# Fitting an antibody to a helical surface

The surface this antibody covers is mostly helical, a patch of leucines and isoleucines bordered by many acidic side chains. It belongs to an EAL domain-containing protein from Pseudomonas.

Target sequence: MSRDGKDTVYCNIQMPLPQGRELLQLVAELRESGKHFALDSVLNEMQHELISSIEFVEEQLSGVGG

Starting antibody Fv: VH: QVQLVQSGAEVKKPGASVKVSCKASGYTSGAVLISWVRQAPGQGIEWMGWIVLRLGVTNYAQKVQGRVTMTTDRSTSTAYMDLRSLRSDDTAVYYCARLVLKRDPNGDLYFKTDVWGQGTTVTVSS VL: DVVMTQSPLSLPVTLGQPASISCRSSQSVLDFKGNNYLNWFQQRPGQSPRRLIYKASNRDSGVPDRFSGSGSGTDFTLKISRVEAEDVGFYYCMQDLHYPDTFGGGTKVEIK

Numbering runs sequentially along each chain. Every structure and every verdict on binding here comes from computation, with nothing measured.

At the start, heavy CDR-H2 lies against target L24, I51, I54 and E55, while CDR-H3 covers target H48, E49 and S52. The light chain reaches target R31, F37 and their neighbours. We compare each variant with the template, meaning the best design so far.

## 1. Heavy Y110->L

Heavy Y110, in CDR-H3, only grazes target H48. Replacing it with leucine is predicted to be harmless, with no real gain, so the template stays. The leucine has no lasting contact, while neighbouring heavy L109 gains a backbone hydrogen bond to target H48 and packing on S52. The ring seems dispensable.

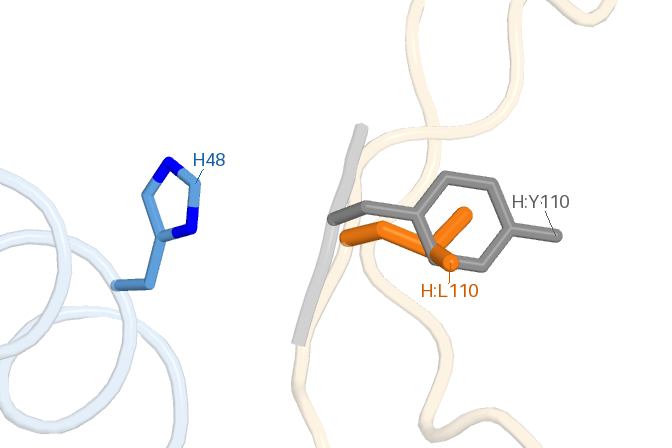
Heavy Y110->L beside target H48, with the old side chain gray, the new one orange and the target blue. In every panel, a dashed line is a polar contact in that particular model; the text goes by what most predictions agree on, which may be fewer bonds.

## 2. Heavy L109->H

Next door, heavy L109 rests on target H48 and E49. Histidine here is predicted to be helpful, and this variant becomes the template. It keeps both contacts and adds target S52, although heavy L101 lets go of S52 and heavy F111 of target I51. A ring that can both pack and hydrogen-bond probably suits this polar stretch better than leucine does.

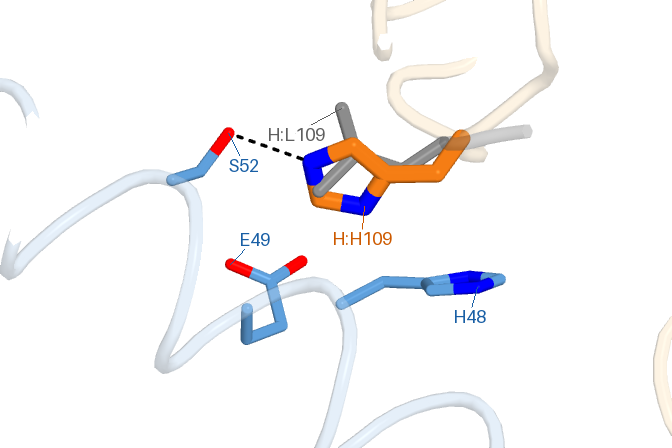
Heavy L109->H with target H48, E49 and S52.

## 3. Heavy L33->I

In CDR-H1, heavy L33 has no persistent contact with the target. Isoleucine is predicted to be harmless but no better, and we keep the leucine. The new side chain just brushes target I51, apparently too lightly to matter.

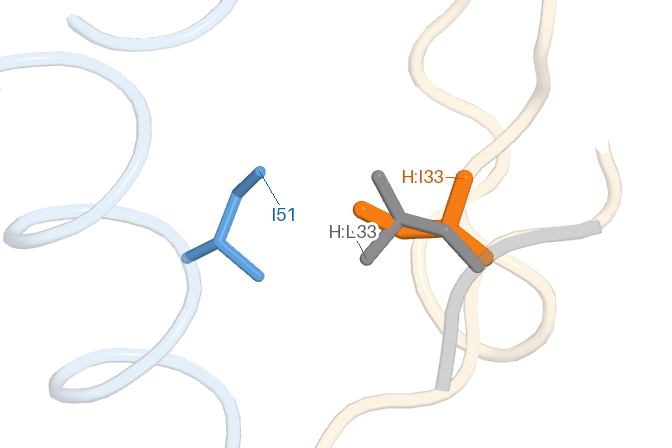
Heavy L33->I near target I51.

## 4. Heavy L101->F

In the template, heavy L101 of CDR-H3 packs against target H48 and I51. Phenylalanine in its place is predicted to be very harmful and is dropped. The ring leaves both partners for target S52. Heavy W50 picks up target I51 and heavy H109 hydrogen-bonds to target E49, without making up the loss. A flat ring may simply not fit where the branched leucine sits.

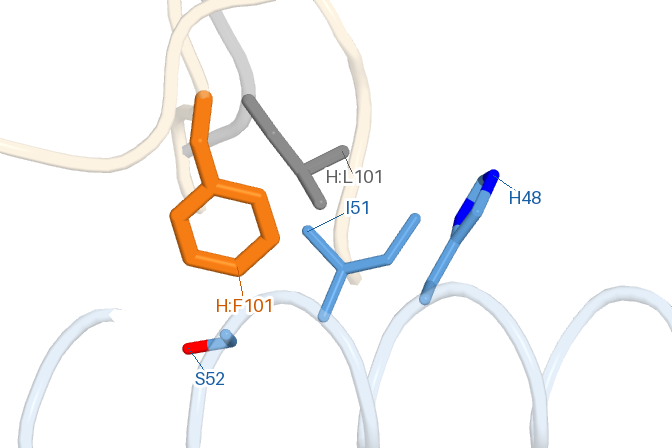
Heavy L101->F with target H48, I51 and S52.

## 5. Heavy W50->L

Heavy W50, in CDR-H2, leans on target Q47. The smaller leucine is predicted to be helpful, giving us a new template. Yet it has no stable contact of its own. Target R31 exchanges a hydrogen bond with the backbone of light L97 for one with heavy N59. Removing bulk may let the surfaces settle, but the contacts do not clearly explain the gain.

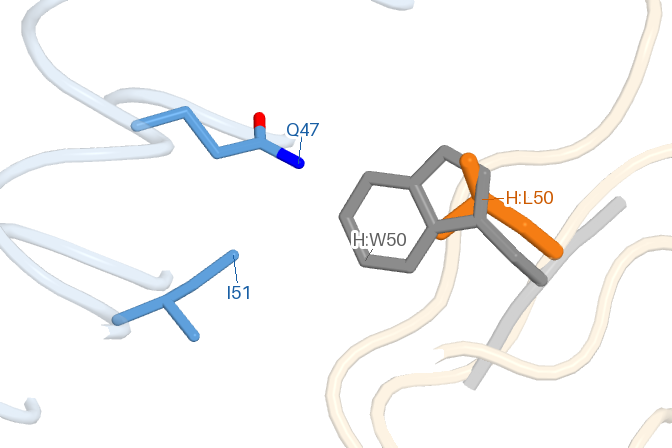
Heavy W50->L near target Q47 and I51.

## 6. Heavy L55->H and light Y37->V

Heavy L55 packs on target I54 and E55, while light Y37, in CDR-L1, makes only glancing contact with target N44. Together these replacements are predicted to be very harmful, and neither is kept. No reliable binding pose emerges. A polar histidine against a hydrophobic patch is a plausible cause, but we cannot separate it from the loss of the tyrosine.

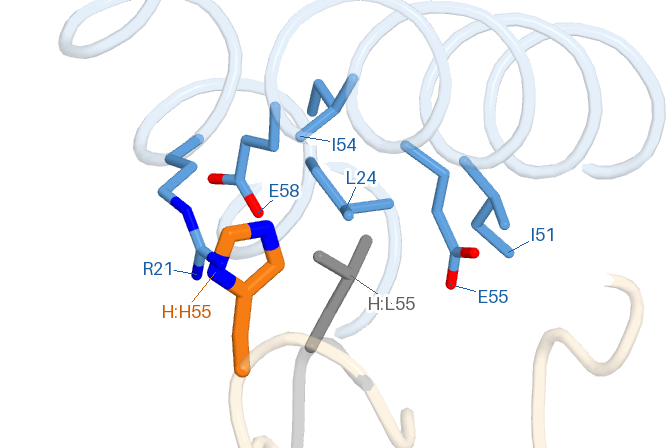
Heavy L55->H, laid onto the template's pose, with target R21, L24, I51, I54, E55 and E58.

## 7. Heavy H109->P

Heavy H109 now packs on target H48 and E49 and hydrogen-bonds to S52. Proline is predicted to be harmful, so histidine stays. The proline still packs, on target E45, H48 and E49, but cannot make that hydrogen bond. Heavy L101 also slips from target H48 and I51 to S52. Both the missing polar group and a more constrained loop could contribute.

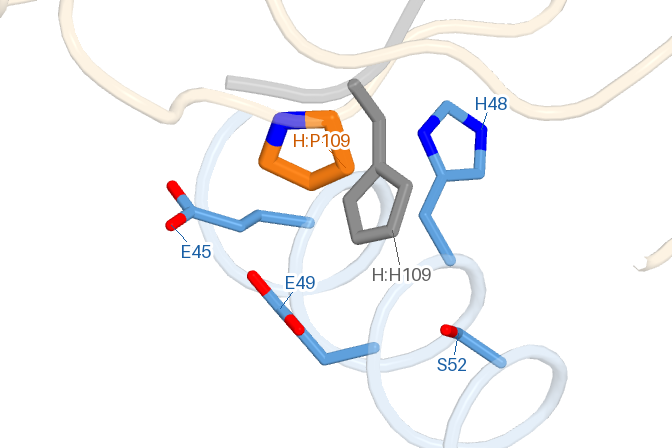
Heavy H109->P with target E45, H48, E49 and S52.

## 8. Heavy L101->N

We return to heavy L101, against target H48 and I51, with asparagine, which is similar in size but polar. This variant is predicted to be very harmful and is set aside. Asparagine hydrogen-bonds to target H48, including its backbone, but gives up the packing. Heavy L55 loses target E55, and heavy H109 trades its bond to target S52 for one to E49. Here, hydrogen bonds seem a poor substitute for a nonpolar fit.

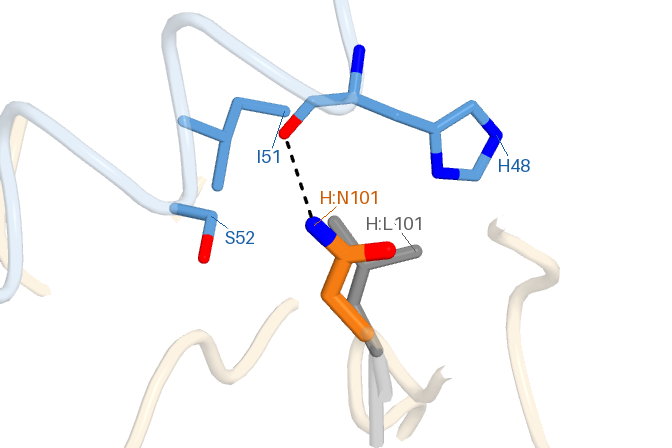
Heavy L101->N with target H48, I51 and S52.

## 9. Heavy L55->F and heavy G107->S

Heavy L55 lies on target I54 and E55, and heavy G107, in CDR-H3, is just within reach of target E49. The pair of replacements is predicted to be harmful, leaving the template as it is. Phenylalanine actually touches more, adding target L24 and I51, while serine has no regular partner. The ring may crowd the patch, or the loop may need glycine's flexibility; the contacts cannot tell us which.

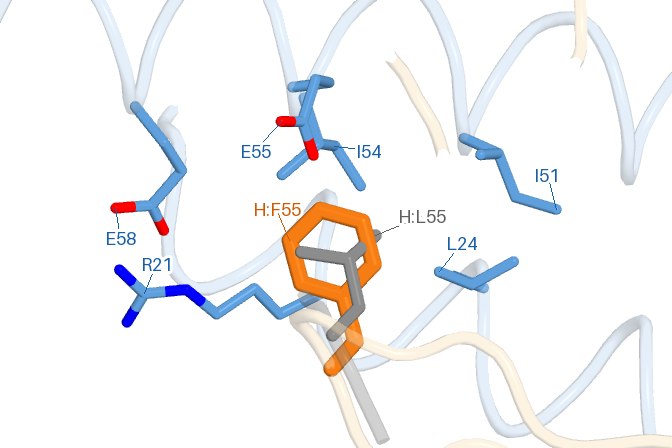
Heavy L55->F with target R21, L24, I51, I54, E55 and E58.

## 10. Heavy L101->W and heavy G107->P

Now tryptophan replaces heavy L101, the partner of target H48 and I51, and proline replaces heavy G107, which skims target E49. The combination is predicted to be very harmful, and we discard it. Tryptophan retains only target H48, and proline makes no lasting contact. Heavy R54 and L55 both lose target E55, salt bridge included. Bulk at heavy 101 may displace CDR-H2, though the proline could share the blame.

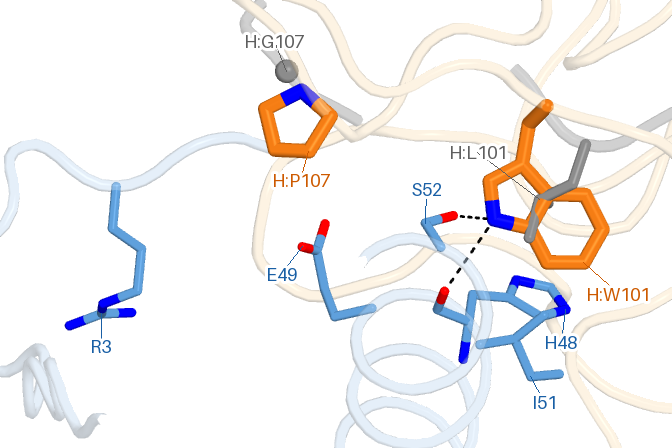
Heavy L101->W and G107->P with target R3, H48, E49, I51 and S52.

## 11. Light F32->Y

Light F32, in CDR-L1, has only a faint contact with target M1. Adding a hydroxyl is predicted to be harmless, without earning a place in the template. The tyrosine brushes target S41 and V42. Target E45 loses its salt bridge to light K33 and gains packing from heavy H109, which suggests that this bridge is expendable.

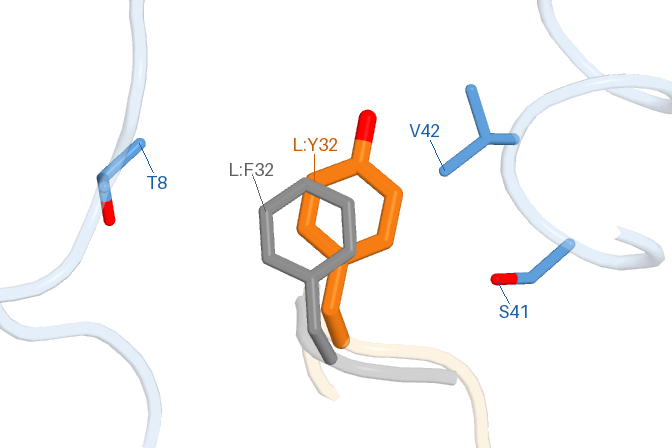
Light F32->Y with target T8, S41 and V42.

## 12. Light D96->N

In CDR-L3, light D96 lightly touches target N44. Removing its charge is predicted to be harmless and brings no advantage, so aspartate remains. Asparagine makes the same marginal contact. The bond from heavy N59 to target R31 disappears, so neither it nor the charge appears to matter much.

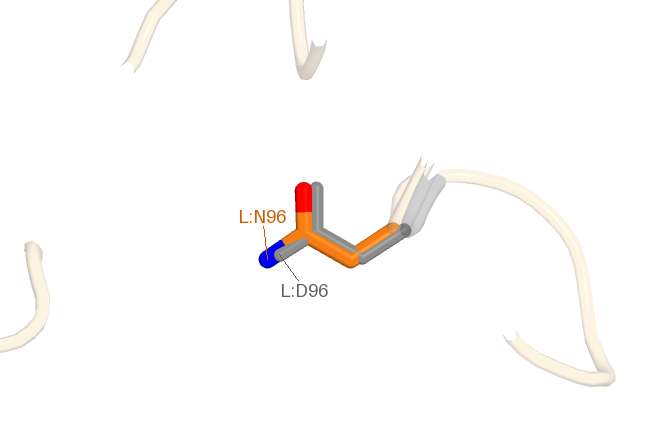
Light D96->N, with no target residue close enough to be drawn.

## 13. Heavy R103->Y and light K33->T

Heavy R103, in CDR-H3, forms a salt bridge with target E49. Light K33 forms one with target E45, but also sits against the like-charged target R3. Replacing both is predicted to be very harmful, and the template stands. The complex has no dependable pose. Removing two positive charges facing an acidic helix is a likely reason. Variant 11 tolerates losing the lysine's bridge, which points toward the arginine without isolating it.

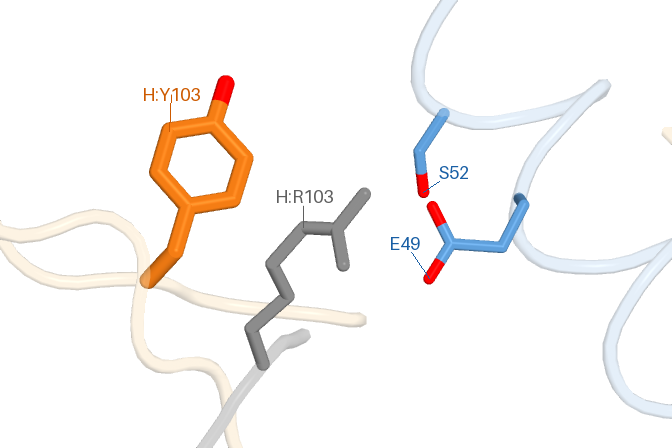
Heavy R103->Y, laid onto the template's pose, with target E49 and S52.

## 14. Heavy L101->H

This time histidine takes the place of heavy L101 against target H48 and I51. The replacement is predicted to be very harmful, so leucine stays. Like phenylalanine, histidine ends up on target S52. Heavy A31 and L55 lose target E55, while heavy V32 moves onto target I51 and E55. Every replacement at heavy 101 gives up target I51, suggesting that leucine's shape and nonpolar character are both needed.

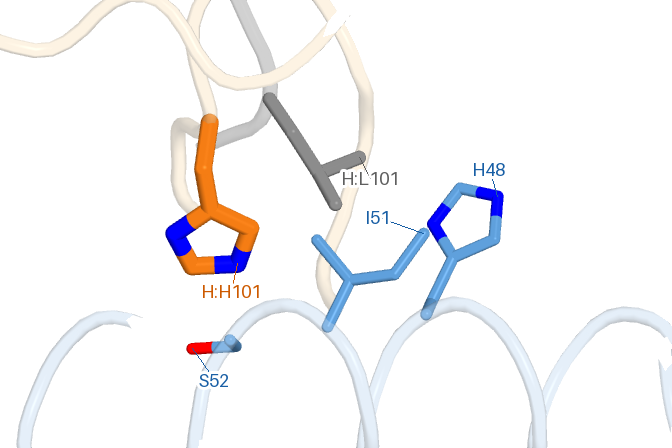
Heavy L101->H with target H48, I51 and S52.

## 15. Light K33->G and light Y99->E

Light K33 bridges to target E45 beside R3, and light Y99, in CDR-L3, packs on target R31 and E32. This variant is predicted to be harmful and is not carried forward. Glycine makes no sustained contact, glutamate keeps only target R31, and light L97 loses target S41. Repulsion between the new glutamate and target E32 is plausible, although the glycine may also cost something.

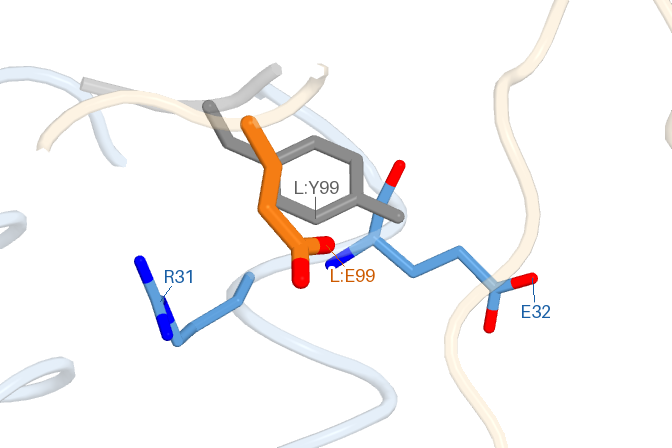
Light Y99->E with target R31 and E32.

## 16. Light L97->M and light Y99->M

Light L97 packs on target S41, and light Y99 on target R31 and E32. Methionine at both positions is predicted to be helpful, and the pair enters the template. The methionines keep those same partners. Light D96 gains a backbone hydrogen bond to target N44, and heavy H109 packs on target E45 as light K33 loses its bridge there. Flexible, uncharged side chains may let CDR-L3 seat better, but neither replacement can take the credit alone.

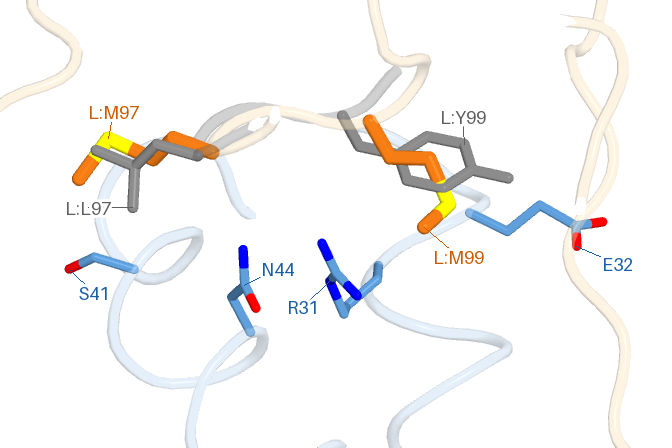
Light L97->M and Y99->M with target R31, E32, S41 and N44.

## What this target wants

The best design carries heavy W50->L and L109->H with light L97->M and Y99->M. It is predicted to bind far better than the starting antibody, with a confidently modelled interface.

Final antibody Fv: VH: QVQLVQSGAEVKKPGASVKVSCKASGYTSGAVLISWVRQAPGQGIEWMGLIVLRLGVTNYAQKVQGRVTMTTDRSTSTAYMDLRSLRSDDTAVYYCARLVLKRDPNGDHYFKTDVWGQGTTVTVSS VL: DVVMTQSPLSLPVTLGQPASISCRSSQSVLDFKGNNYLNWFQQRPGQSPRRLIYKASNRDSGVPDRFSGSGSGTDFTLKISRVEAEDVGFYYCMQDMHMPDTFGGGTKVEIK

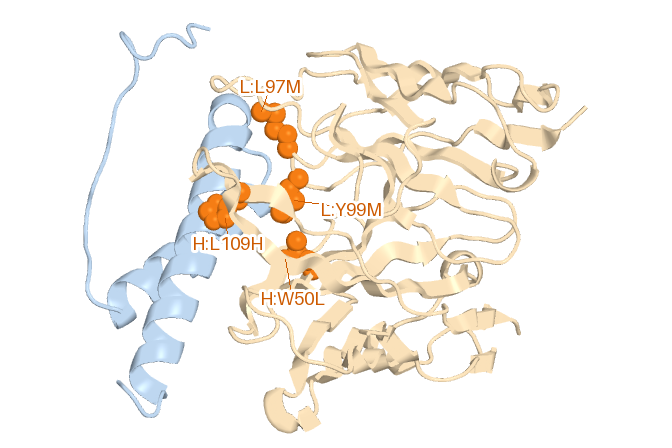
The final complex, with the target pale blue, the binder pale orange and the side chains that differ from the start as orange spheres.

The predictions favor a compact aliphatic centre. Keep leucine at heavy 101, against target H48 and I51, and prefer leucine to tryptophan at heavy 50. Leucine at heavy 55, on target I54 and E55, is also the safer choice, though its alternatives appear only in paired replacements.

Around that centre, they favor polar partners for the acidic surface. Histidine at heavy 109 packs and hydrogen-bonds along target E45 to S52. The modelled interface also retains heavy R103 against target E49, heavy R54 beside target E55 and E59, and heavy N59 bonding to target A28, E32 and Q47. On the light chain, methionines at 97 and 99 are favored as a pair, flanking light H98 on target F37 and D40.

The predictions argue against rings or polar groups at heavy 101 and proline at heavy 109. More tentatively, they discourage an acid at light 99 and removing heavy R103 and light K33 together. Conservative replacements where the binder scarcely meets the target are expected to change little.